# Design notes: a three-helix minibinder against a DUF2750 domain-containing protein

## The starting design

The target is a DUF2750 domain-containing protein, and the sequence used here may be one domain of it. The binder is a 79-residue minibinder. Everything below is computed, not measured: the structures are predicted, and each effect on binding is a calculation that rests on how a structure prediction model judged the interface. Whether any of these designs really binds is unknown.

Target sequence: MKINIQEIENVSKLNPFDRYNYFIKKLADFEIFYTLKNENDNYVISELENHQLFPIWNFKEFAELCLIDEWKNYKITELSLDDFQDEIIDLISNENYLLNVFPVGLKTGFVVDLEEFIHDLKEELDKY

Starting binder sequence: MSGLRDRGGEYAFFALFHLEHRKKILEEIERNGLSEEEADEFYRILYRMIKEMSDEEFEEARRRADEFLRKVVEELRRQ

This is the structural model for those sequences.
Amino acid sequence: MKINIQEIENVSKLNPFDRYNYFIKKLADFEIFYTLKNENDNYVISELENHQLFPIWNFKEFAELCLIDEWKNYKITELSLDDFQDEIIDLISNENYLLNVFPVGLKTGFVVDLEEFIHDLKEELDKY
Amino acid sequence: MSGLRDRGGEYAFFALFHLEHRKKILEEIERNGLSEEEADEFYRILYRMIKEMSDEEFEEARRRADEFLRKVVEELRRQ
């Protein structure tokens, strides 16, 4: 799945809320998303105050914009909605992570807990 | 934990405020009967107002969220 340069530029400039809406729509439509793993094959988690954030993107090209500084060598990892159901929900629940939806470069995305993310996703999925 | 540095005021502040006050945000939207388009604009105004805050202004807004959210509605209605 591929996205052109103009869309990358336009979407990357949106505020976090509009990027979140874009993310939810694309995830419901294409049923895949991306995150990061380190060289030890562990998911990459960032911190904001006392919160631990699990980053997600809807296209590889957006995750690539965040591969800078200490993150430059992390691996972009594709996940399906089945992976989310079977693995990621449990991971986030057990570790008490929050979702960092669609960060761009050094800009924080829309931070949401698992319960509200699932609610928003289910609402979008019910449209199809 | 290694991670992205989320220390920019305009980006971190919005994330923290939304995380901490999502319920109040949704209640304000519902209480004012905002349409879907008005709710989207509410979030855009919220983001804009927060990203311009100093640290002291943000701490006051996060502490007195009900008062701040009312100001966001007032700004929405002016536009």

The binder is a loop followed by three helices. In the starting model, the N-terminal loop runs along the target's Glu47, Glu70, Trp71, Pro103, Lys107 and Thr108. Binder helix 1 supplies the middle of the interface: Phe14 rests against the target's Pro16 and Phe110, Ala15 against Val111, Leu16 against Leu48 and Glu49, and Leu19 against His51, Leu98 and Val111. At the far end of that helix, Arg22 forms a salt bridge with the target's Glu116. Binder helix 2 covers the target's Asn15, Pro16, Phe17 and Asp18 with Asp40, Tyr43, Arg44 and Tyr47. Helix 3 adds one salt bridge, from Arg62 to the target's Glu49.

Each step below starts from the best design so far and is compared with it.

## Tyrosine 43 to methionine

Tyr43 sits on binder helix 2, where its ring lies against the target's Phe17. This substitution trades the aromatic ring for a flexible, nonpolar chain. The predicted effect is neutral, and Tyr43 stays in the best design so far. In the model, Met43 keeps the contact with the target's Phe17 and also reaches Phe110. Both side chains can offer nonpolar surface to these aromatic residues, which may be why the exchange makes so little difference.

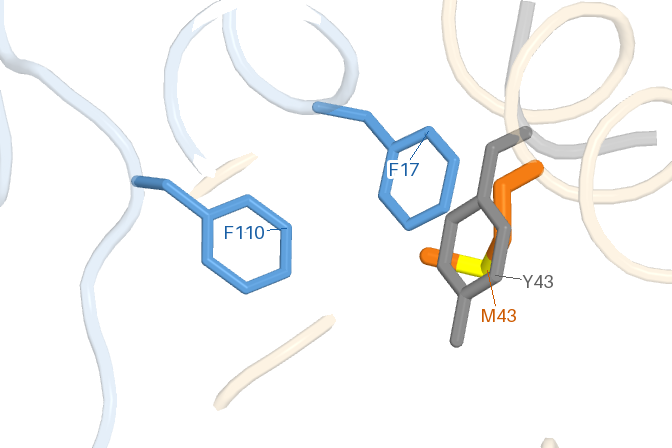
Close-up of tyrosine 43 to methionine, with the old side chain in gray, the new one in orange, and the target's Phe17 and Phe110 in blue. Here and below, any dashes link polar atoms that lie close in one sampled model; a bond that most other predictions lack is treated as absent in the text.

## Glycine 3 to alanine

Gly3 lies in the binder's N-terminal loop, and its backbone hydrogen-bonds to the target's Trp71. The substitution adds a single methyl group. It is predicted to be neutral, so the glycine is kept. The hydrogen bond to Trp71 is gone from the new model, and Ala3 makes only a glancing contact with the target's Ile45. That one bond at the end of the loop seems to count for little in the prediction.

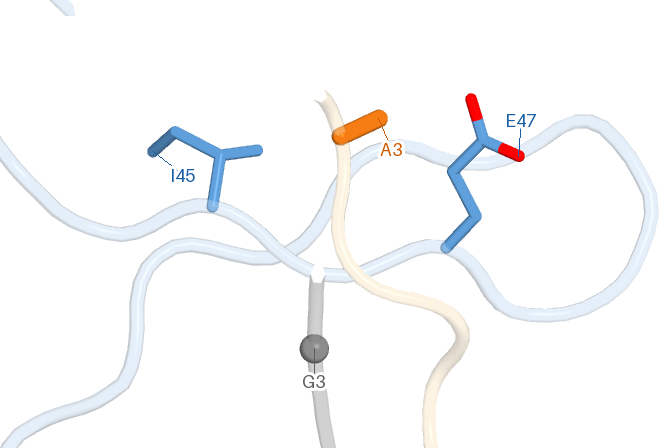
Close-up of glycine 3 to alanine, with the old binder laid onto the new pose and the target's Ile45 and Glu47 drawn.

## Tyrosine 47 to phenylalanine

Tyr47, on binder helix 2, rests against the target's Asn15 and Pro16. Phenylalanine keeps the ring and removes only the hydroxyl. The substitution is predicted to improve binding, and Phe47 is carried forward in the new best design. Phe47 holds the same two target neighbors. Elsewhere, the binder's Glu10 now forms a salt bridge with the target's Lys107, while the binder's Asp6 no longer rests against Thr108. The likely reading is that the hydroxyl is dispensable at this spot.

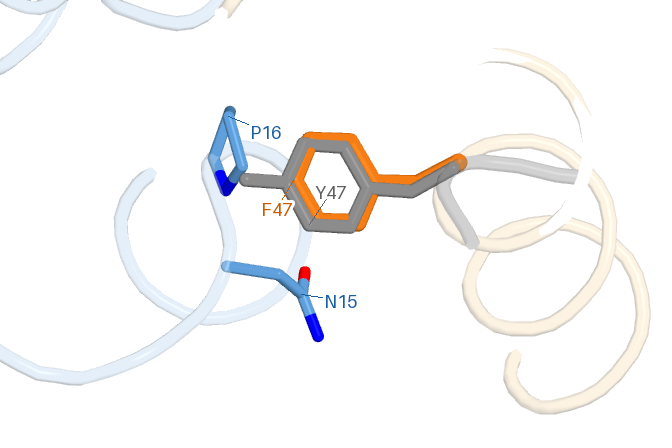
Close-up of tyrosine 47 to phenylalanine, with the target's Asn15 and Pro16 drawn.

## Glycine 8 to leucine with phenylalanine 47 to serine

Two substitutions come together here. Gly8, in the binder's loop, has a backbone hydrogen bond to the target's Thr108; Phe47 lies against the target's Asn15 and Pro16. Together the changes are expected neither to help nor to hurt, and neither is kept.

The binder shifts its position in the new model. Leu8 keeps the backbone hydrogen bond to Thr108 and adds contact with the target's Leu48, whereas Ser47 only brushes Asn15. The binder's Glu10 exchanges its salt bridge with Lys107 for backbone hydrogen bonds to Leu106 and Thr108. The new nonpolar contact at position 8 may offset the contact lost at 47, but the pair cannot be separated.

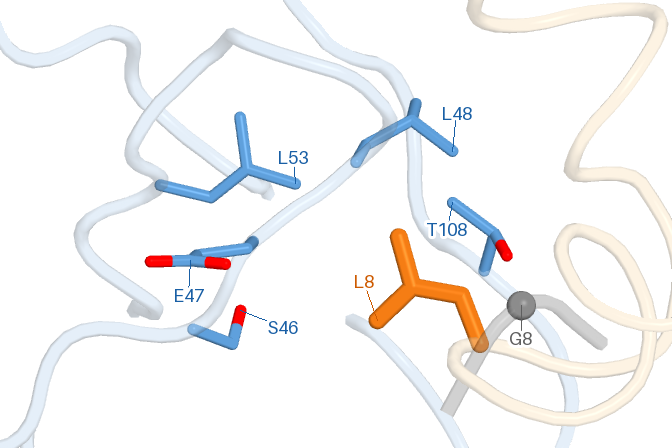
Close-up of glycine 8 to leucine, with the target's Ser46, Glu47, Leu48, Leu53 and Thr108 drawn.

## Leucine 4 to phenylalanine

In the best design so far, the binder's Leu4 shares a backbone-to-backbone hydrogen bond with the target's Glu47, and its side chain lies near Glu70, Trp71 and Tyr74. The substitution puts a larger aromatic ring in this loop position. The predicted effect is neutral, and Leu4 remains. Phe4 now touches the target's Ser46 and Trp71; the backbone bond to Glu47 is lost, as is the salt bridge between the binder's Glu10 and Lys107. Either nonpolar side chain can sit against Trp71, which may explain the tolerance.

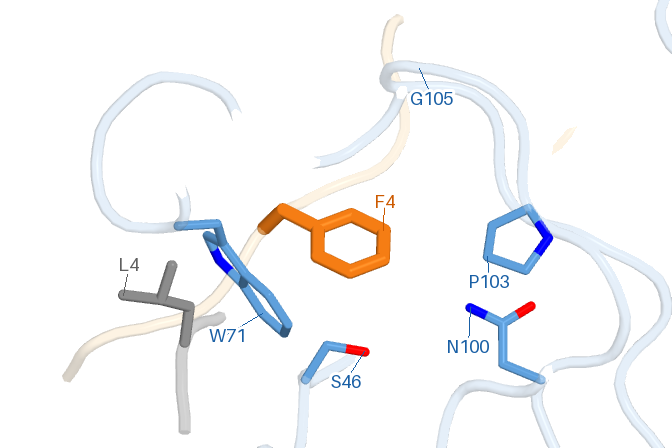
Close-up of leucine 4 to phenylalanine, with the old binder laid onto the new pose and the target's Ser46, Trp71, Asn100, Pro103 and Gly105 drawn.

## Aspartate 40 to leucine

Asp40 is on binder helix 2, beside the target's Phe17. The substitution replaces a charged side chain with a nonpolar one, which looks reasonable next to an aromatic ring. It is nonetheless predicted to impair binding, and Asp40 stays. Leu40 still touches Phe17, and the binder's Gly8 even gains a backbone-to-backbone hydrogen bond with the target's Leu106. The contacts do not explain this result.

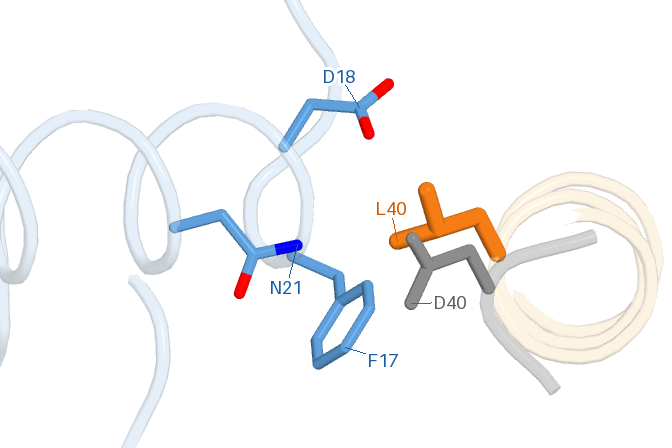
Close-up of aspartate 40 to leucine, with the target's Phe17, Asp18 and Asn21 drawn.

## Leucine 19 to phenylalanine

Leu19 is in the middle of binder helix 1, against the target's His51 and Leu98. Phenylalanine is also nonpolar, but it is larger and aromatic. This substitution is predicted to be deleterious, and the best design so far keeps its leucine. Phe19 touches the same two target residues, so the contact list alone shows no loss. The extra bulk of the ring may simply fit less well here.

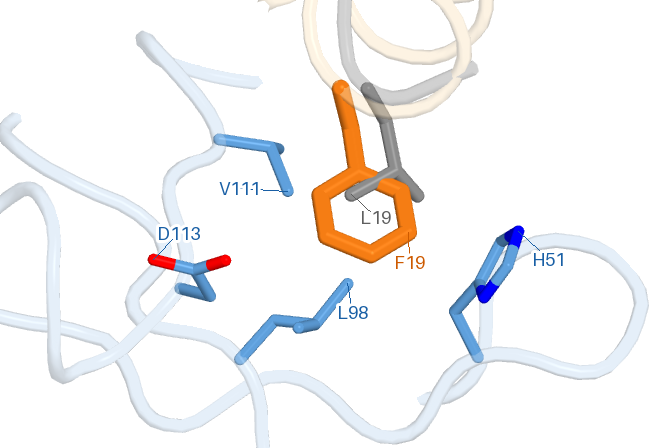
Close-up of leucine 19 to phenylalanine, with the target's His51, Leu98, Val111 and Asp113 drawn.

## Leucine 16 to lysine

Leu16, on binder helix 1, covers the target's Leu48 and lies alongside Glu49. Lysine brings a positive charge within reach of that glutamate. The substitution is predicted to destabilize the complex severely, and Leu16 is retained. Lys16 does form the salt bridge with Glu49, but contact with Leu48 disappears. Nearby, the binder's Leu19 gives up His51 and picks up Val111. The likely lesson is that a new salt bridge does not repay the loss of a nonpolar side chain over Leu48.

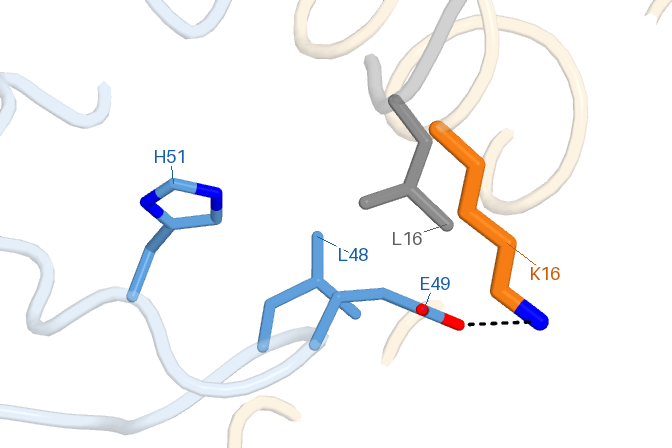
Close-up of leucine 16 to lysine, with the target's Leu48, Glu49 and His51 drawn.

## Leucine 4 to phenylalanine with arginine 5 to tyrosine

The position 4 substitution returns, now with a neighbor. Leu4 has the backbone bond to the target's Glu47 and the contacts with Glu70, Trp71 and Tyr74 described earlier. In the best design so far, Arg5 only grazes the target's Ser46 and Glu47. The pair is predicted to be neutral, and neither change is adopted.

Phe4 again settles against Ser46 and Trp71, while Tyr5 has no lasting contact with the target. The binder's Arg7 loses its contact with Leu106, and Glu10 its salt bridge with Lys107. Since Arg5 contributes so little contact beforehand, its replacement may have little to disturb.

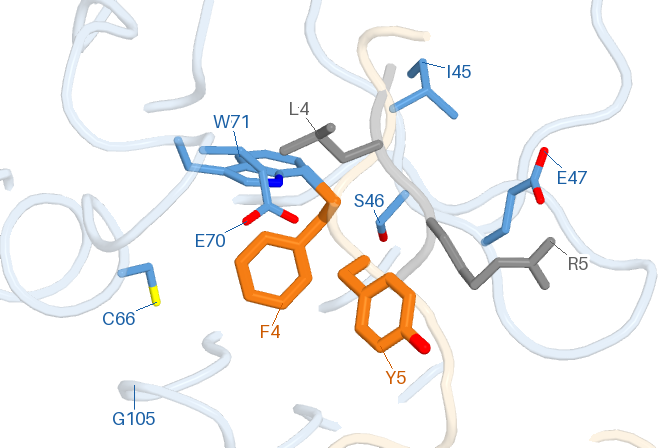
Close-up of leucine 4 to phenylalanine with arginine 5 to tyrosine, with the target's Ile45, Ser46, Glu47, Cys66, Glu70, Trp71 and Gly105 drawn.

## Leucine 16 to glutamate

Position 16 is tested again, this time with a negative charge. The leucine being replaced touches the target's Leu48 and Glu49. The predicted effect is strongly negative, and Leu16 stays in place. Glu16 loses Leu48 and ends up beside the target's Glu49, where two negative charges face each other. The salt bridge from the binder's Arg62 to Glu49 is also lost. Lysine and glutamate carry opposite charges yet both fare very badly, which suggests that the missing nonpolar contact matters more than the sign of the charge.

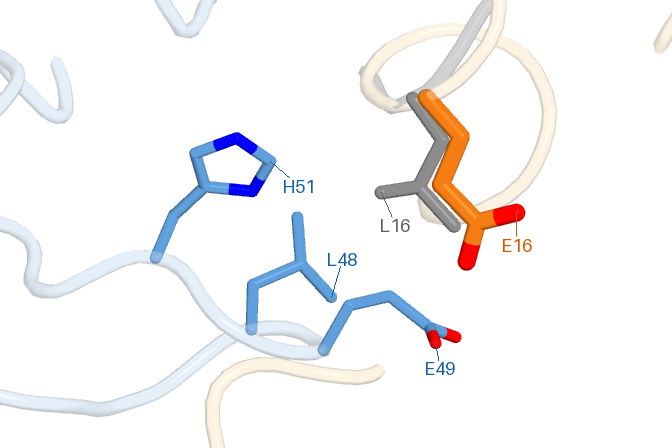
Close-up of leucine 16 to glutamate, with the target's Leu48, Glu49 and His51 drawn.

## Glycine 9 to phenylalanine

Gly9 is a loop residue of the binder that just grazes the target's Leu106. The substitution exchanges the smallest residue for a large aromatic one. It is expected to hurt binding, and the glycine is kept. Phe9 has no more than the same light touch on Leu106, and the salt bridge between the binder's Glu10 and Lys107 is gone. That loss also accompanies the neutral changes at position 4, so it is unlikely to be the whole story; the added bulk may disturb the loop.

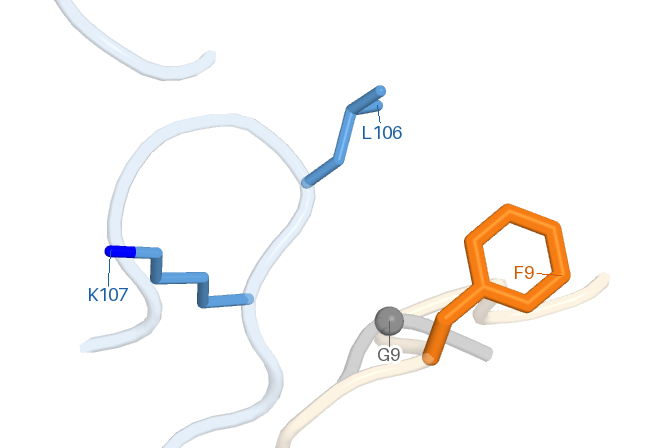
Close-up of glycine 9 to phenylalanine, with the target's Leu106 and Lys107 drawn.

## Arginine 22 to glutamate with phenylalanine 47 to asparagine

Arg22, near the end of binder helix 1, forms a salt bridge with the target's Glu116. Phe47, on helix 2, lies against Asn15 and Pro16. Both change in this step. The pair is predicted to destabilize the complex by a large margin, and neither substitution is carried forward.

Glu22 now sits near the target's Asp113 and Glu116, both negatively charged like itself, while Asn47 has only slight contact with Asn15 and Pro16. Charge repulsion at position 22 is a probable contributor, though no variant tests it alone.

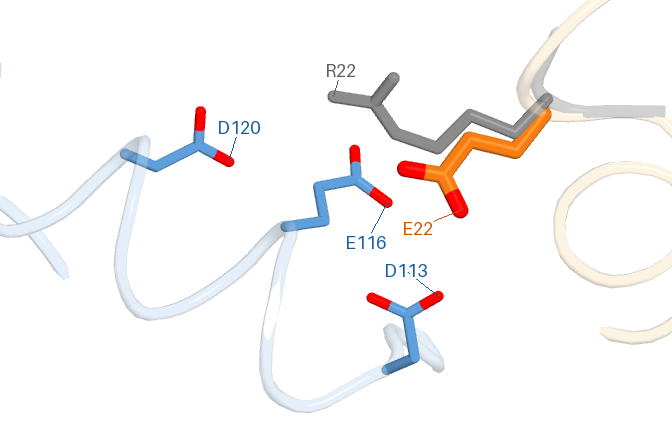
Close-up of arginine 22 to glutamate, with the target's Asp113, Glu116 and Asp120 drawn.

## Arginine 5 to lysine with alanine 15 to leucine

Arg5 lightly touches the target's Ser46 and Glu47 from the loop. Ala15, on binder helix 1, sits against the target's Val111. The first substitution keeps the positive charge; the second enlarges a small side chain. Together they are predicted to be highly deleterious, and both original residues remain.

The model does not place the new side chains reliably enough for their contacts to be read. Leucine may be too big for the space that alanine fills, but the step does not separate it from the change at position 5.

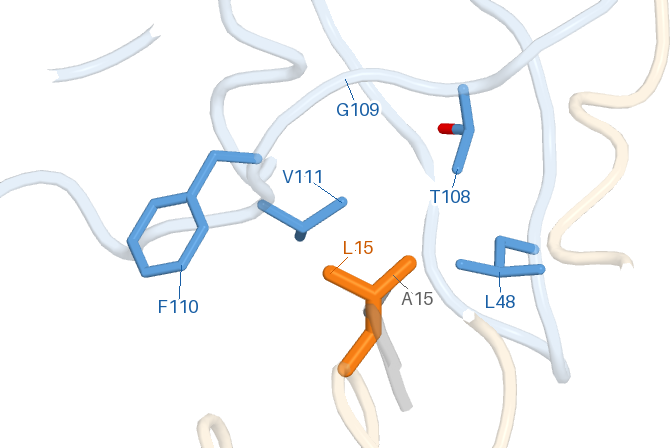
Close-up of alanine 15 to leucine, with the target's Leu48, Thr108, Gly109, Phe110 and Val111 drawn.

## Leucine 19 to isoleucine

Position 19 on binder helix 1 comes up again. Leu19 touches the target's His51 and Leu98, and isoleucine has the same number of atoms in a different, branched shape. This substitution is predicted to be beneficial, and Ile19 becomes part of the new best design. It keeps both contacts and adds the target's Val111. A nonpolar side chain of this modest size appears to suit the spot, in line with the poorer prediction for the larger phenylalanine.

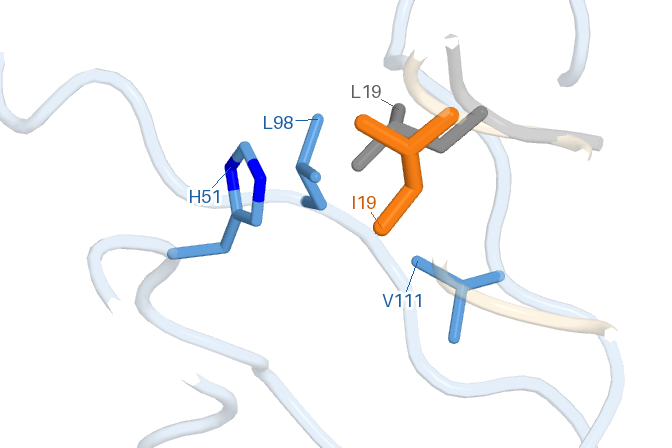
Close-up of leucine 19 to isoleucine, with the target's His51, Leu98 and Val111 drawn.

## Glycine 3 to alanine, on the new background

The earlier loop substitution is repeated in a binder that now carries Phe47 and Ile19. Here Gly3 merely grazes the target's Glu47. The change again leaves predicted binding about where it was, and glycine is retained. Ala3 has no lasting contact with the target, and the binder's Arg7 loses its contact with Leu106. With so little interaction at position 3 to begin with, a neutral result is unsurprising.

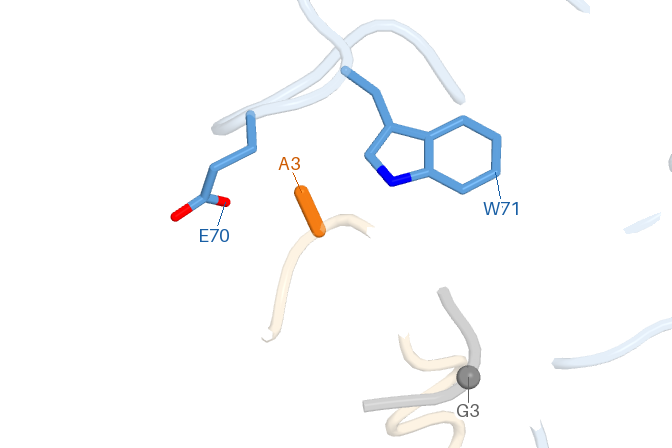
Close-up of glycine 3 to alanine, with the old binder laid onto the new pose and the target's Glu70 and Trp71 drawn.

## Alanine 15 to valine with leucine 16 to isoleucine

These neighbors on binder helix 1 change together. Ala15 touches the target's Val111, and Leu16 touches Leu48 and Glu49. Both replacements are nonpolar and branched. The pair is nevertheless predicted to impair binding greatly, and neither is adopted.

Val15 gathers more contacts, reaching the target's Leu48, Thr108 and Val111. Ile16 keeps Glu49 but loses Leu48. Elsewhere, the binder's Glu36 gains a salt bridge with the target's Lys127. The loss of Leu48 at position 16 recalls the lysine and glutamate results and may contribute, but the share of each substitution is unknown.

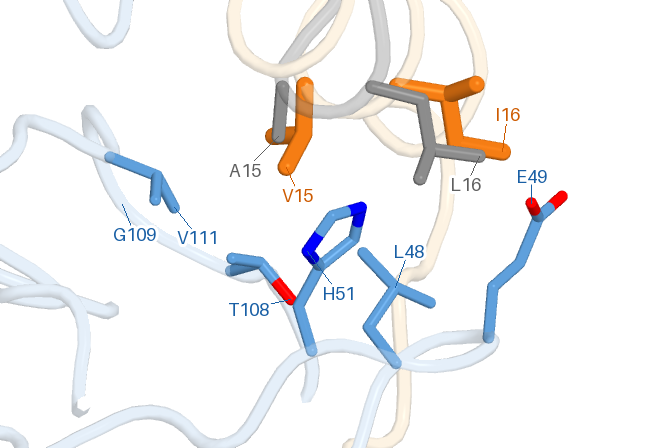
Close-up of alanine 15 to valine with leucine 16 to isoleucine, with the target's Leu48, Glu49, His51, Thr108, Gly109 and Val111 drawn.

## Phenylalanine 14 to lysine

Phe14 opens binder helix 1, with its ring against the target's Pro16 and Phe110. Lysine replaces that ring with a long, charged chain. The substitution is predicted to be severely deleterious, and Phe14 stays. Lys14 has no lasting contact with the target. The binder's Tyr11 also comes away from Pro16 and Lys107, and Ala15 from Val111; new contacts from Leu16 and Ile19 do not make up for this. A charged side chain is probably a poor substitute for an aromatic ring on this nonpolar patch.

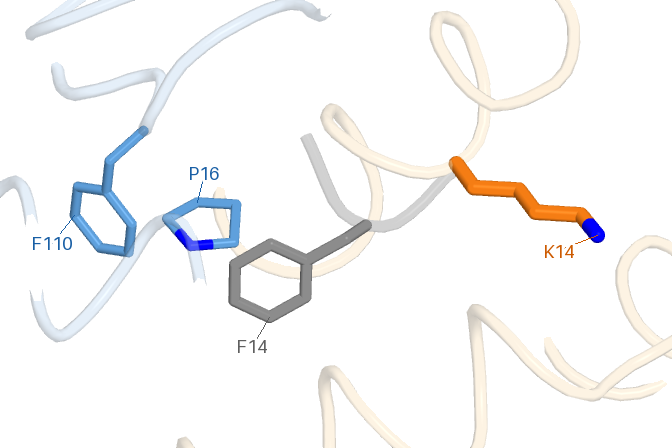
Close-up of phenylalanine 14 to lysine, with the target's Pro16 and Phe110 drawn.

## Alanine 12 to methionine

Ala12, at the start of binder helix 1, comes only lightly against the target's Leu48 and Thr108. Methionine extends a longer nonpolar chain from the same place. The predicted effect is neutral, and alanine is kept. Met12 makes fuller contact with Leu48, but the binder's Arg7 loses Leu106. The gain and the loss may roughly cancel.

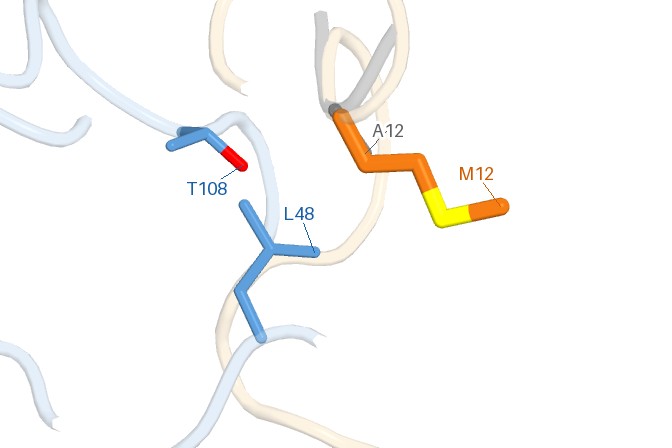
Close-up of alanine 12 to methionine, with the target's Leu48 and Thr108 drawn.

## Arginine 7 to aspartate with tyrosine 11 to aspartate

Both substitutions fall in the binder's loop. Arg7 lies against the target's Leu106, and Tyr11 against Pro16 and Lys107. Each becomes a short, negatively charged aspartate. Together they are predicted to stabilize the complex, and both enter the best design.

Asp7 has no lasting contact with the target, and Asp11 keeps only Pro16. Between them, however, the binder's Glu10 gains backbone hydrogen bonds with the target's Leu106 and Thr108. Those bonds may outweigh the side-chain contacts given up, though the step cannot say which aspartate matters.

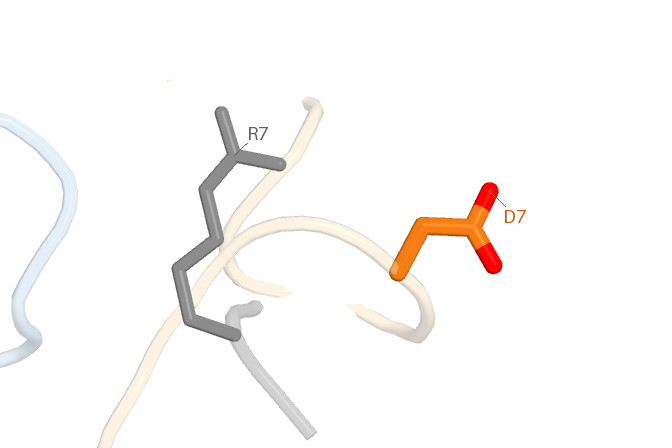
Close-up of arginine 7 to aspartate, with the old binder laid onto the new pose and no target residue close enough to be drawn.

## The final design

The best design overall is the one from this last step. It carries phenylalanine 47, isoleucine 19, aspartate 7 and aspartate 11, and it is predicted to bind far better than the starting design.

Final binder sequence: MSGLRDDGGEDAFFALFHIEHRKKILEEIERNGLSEEEADEFYRILFRMIKEMSDEEFEEARRRADEFLRKVVEELRRQ

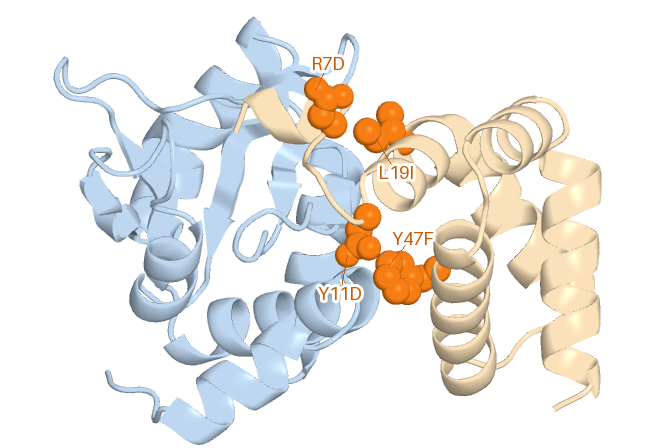
The whole final complex, with the target in pale blue, the binder in pale orange, and the side chains that differ from the start shown as orange spheres.

## What this target wants from a binder

The predictions favor a nonpolar center on binder helix 1. Position 14 wants an aromatic ring against the target's Pro16 and Phe110; lysine there is predicted to be very costly. Position 16 wants leucine over the target's Leu48. Either charge is strongly disfavored, even when it pairs with Glu49, and isoleucine also fares badly, although only alongside a change at 15. Position 19 wants a mid-sized aliphatic side chain near His51, Leu98 and Val111, with isoleucine favored over leucine and leucine over phenylalanine. At position 15, small alanine is the safe choice: both larger residues appear in pairs with very poor predictions, so the blame remains shared.

Around this center, charge should complement the target. Arginine 22 faces the target's acidic Glu116, and glutamate there is best avoided, with the caution that it was tried only with a second change. On helix 2, phenylalanine is favored over tyrosine at position 47, while position 43 accepts tyrosine or methionine. Aspartate 40 is worth keeping, even though its contacts do not show why.

The loop is more forgiving at positions 3 and 4, but not everywhere: a bulky phenylalanine at position 9 is disfavored. Aspartates at 7 and 11 are favored as a pair, alongside backbone hydrogen bonds from Glu10 to the target's Leu106 and Thr108. The broader lesson is that counting contacts is not enough. Here, a well-fitted nonpolar side chain in the center is predicted to be worth more than an added salt bridge.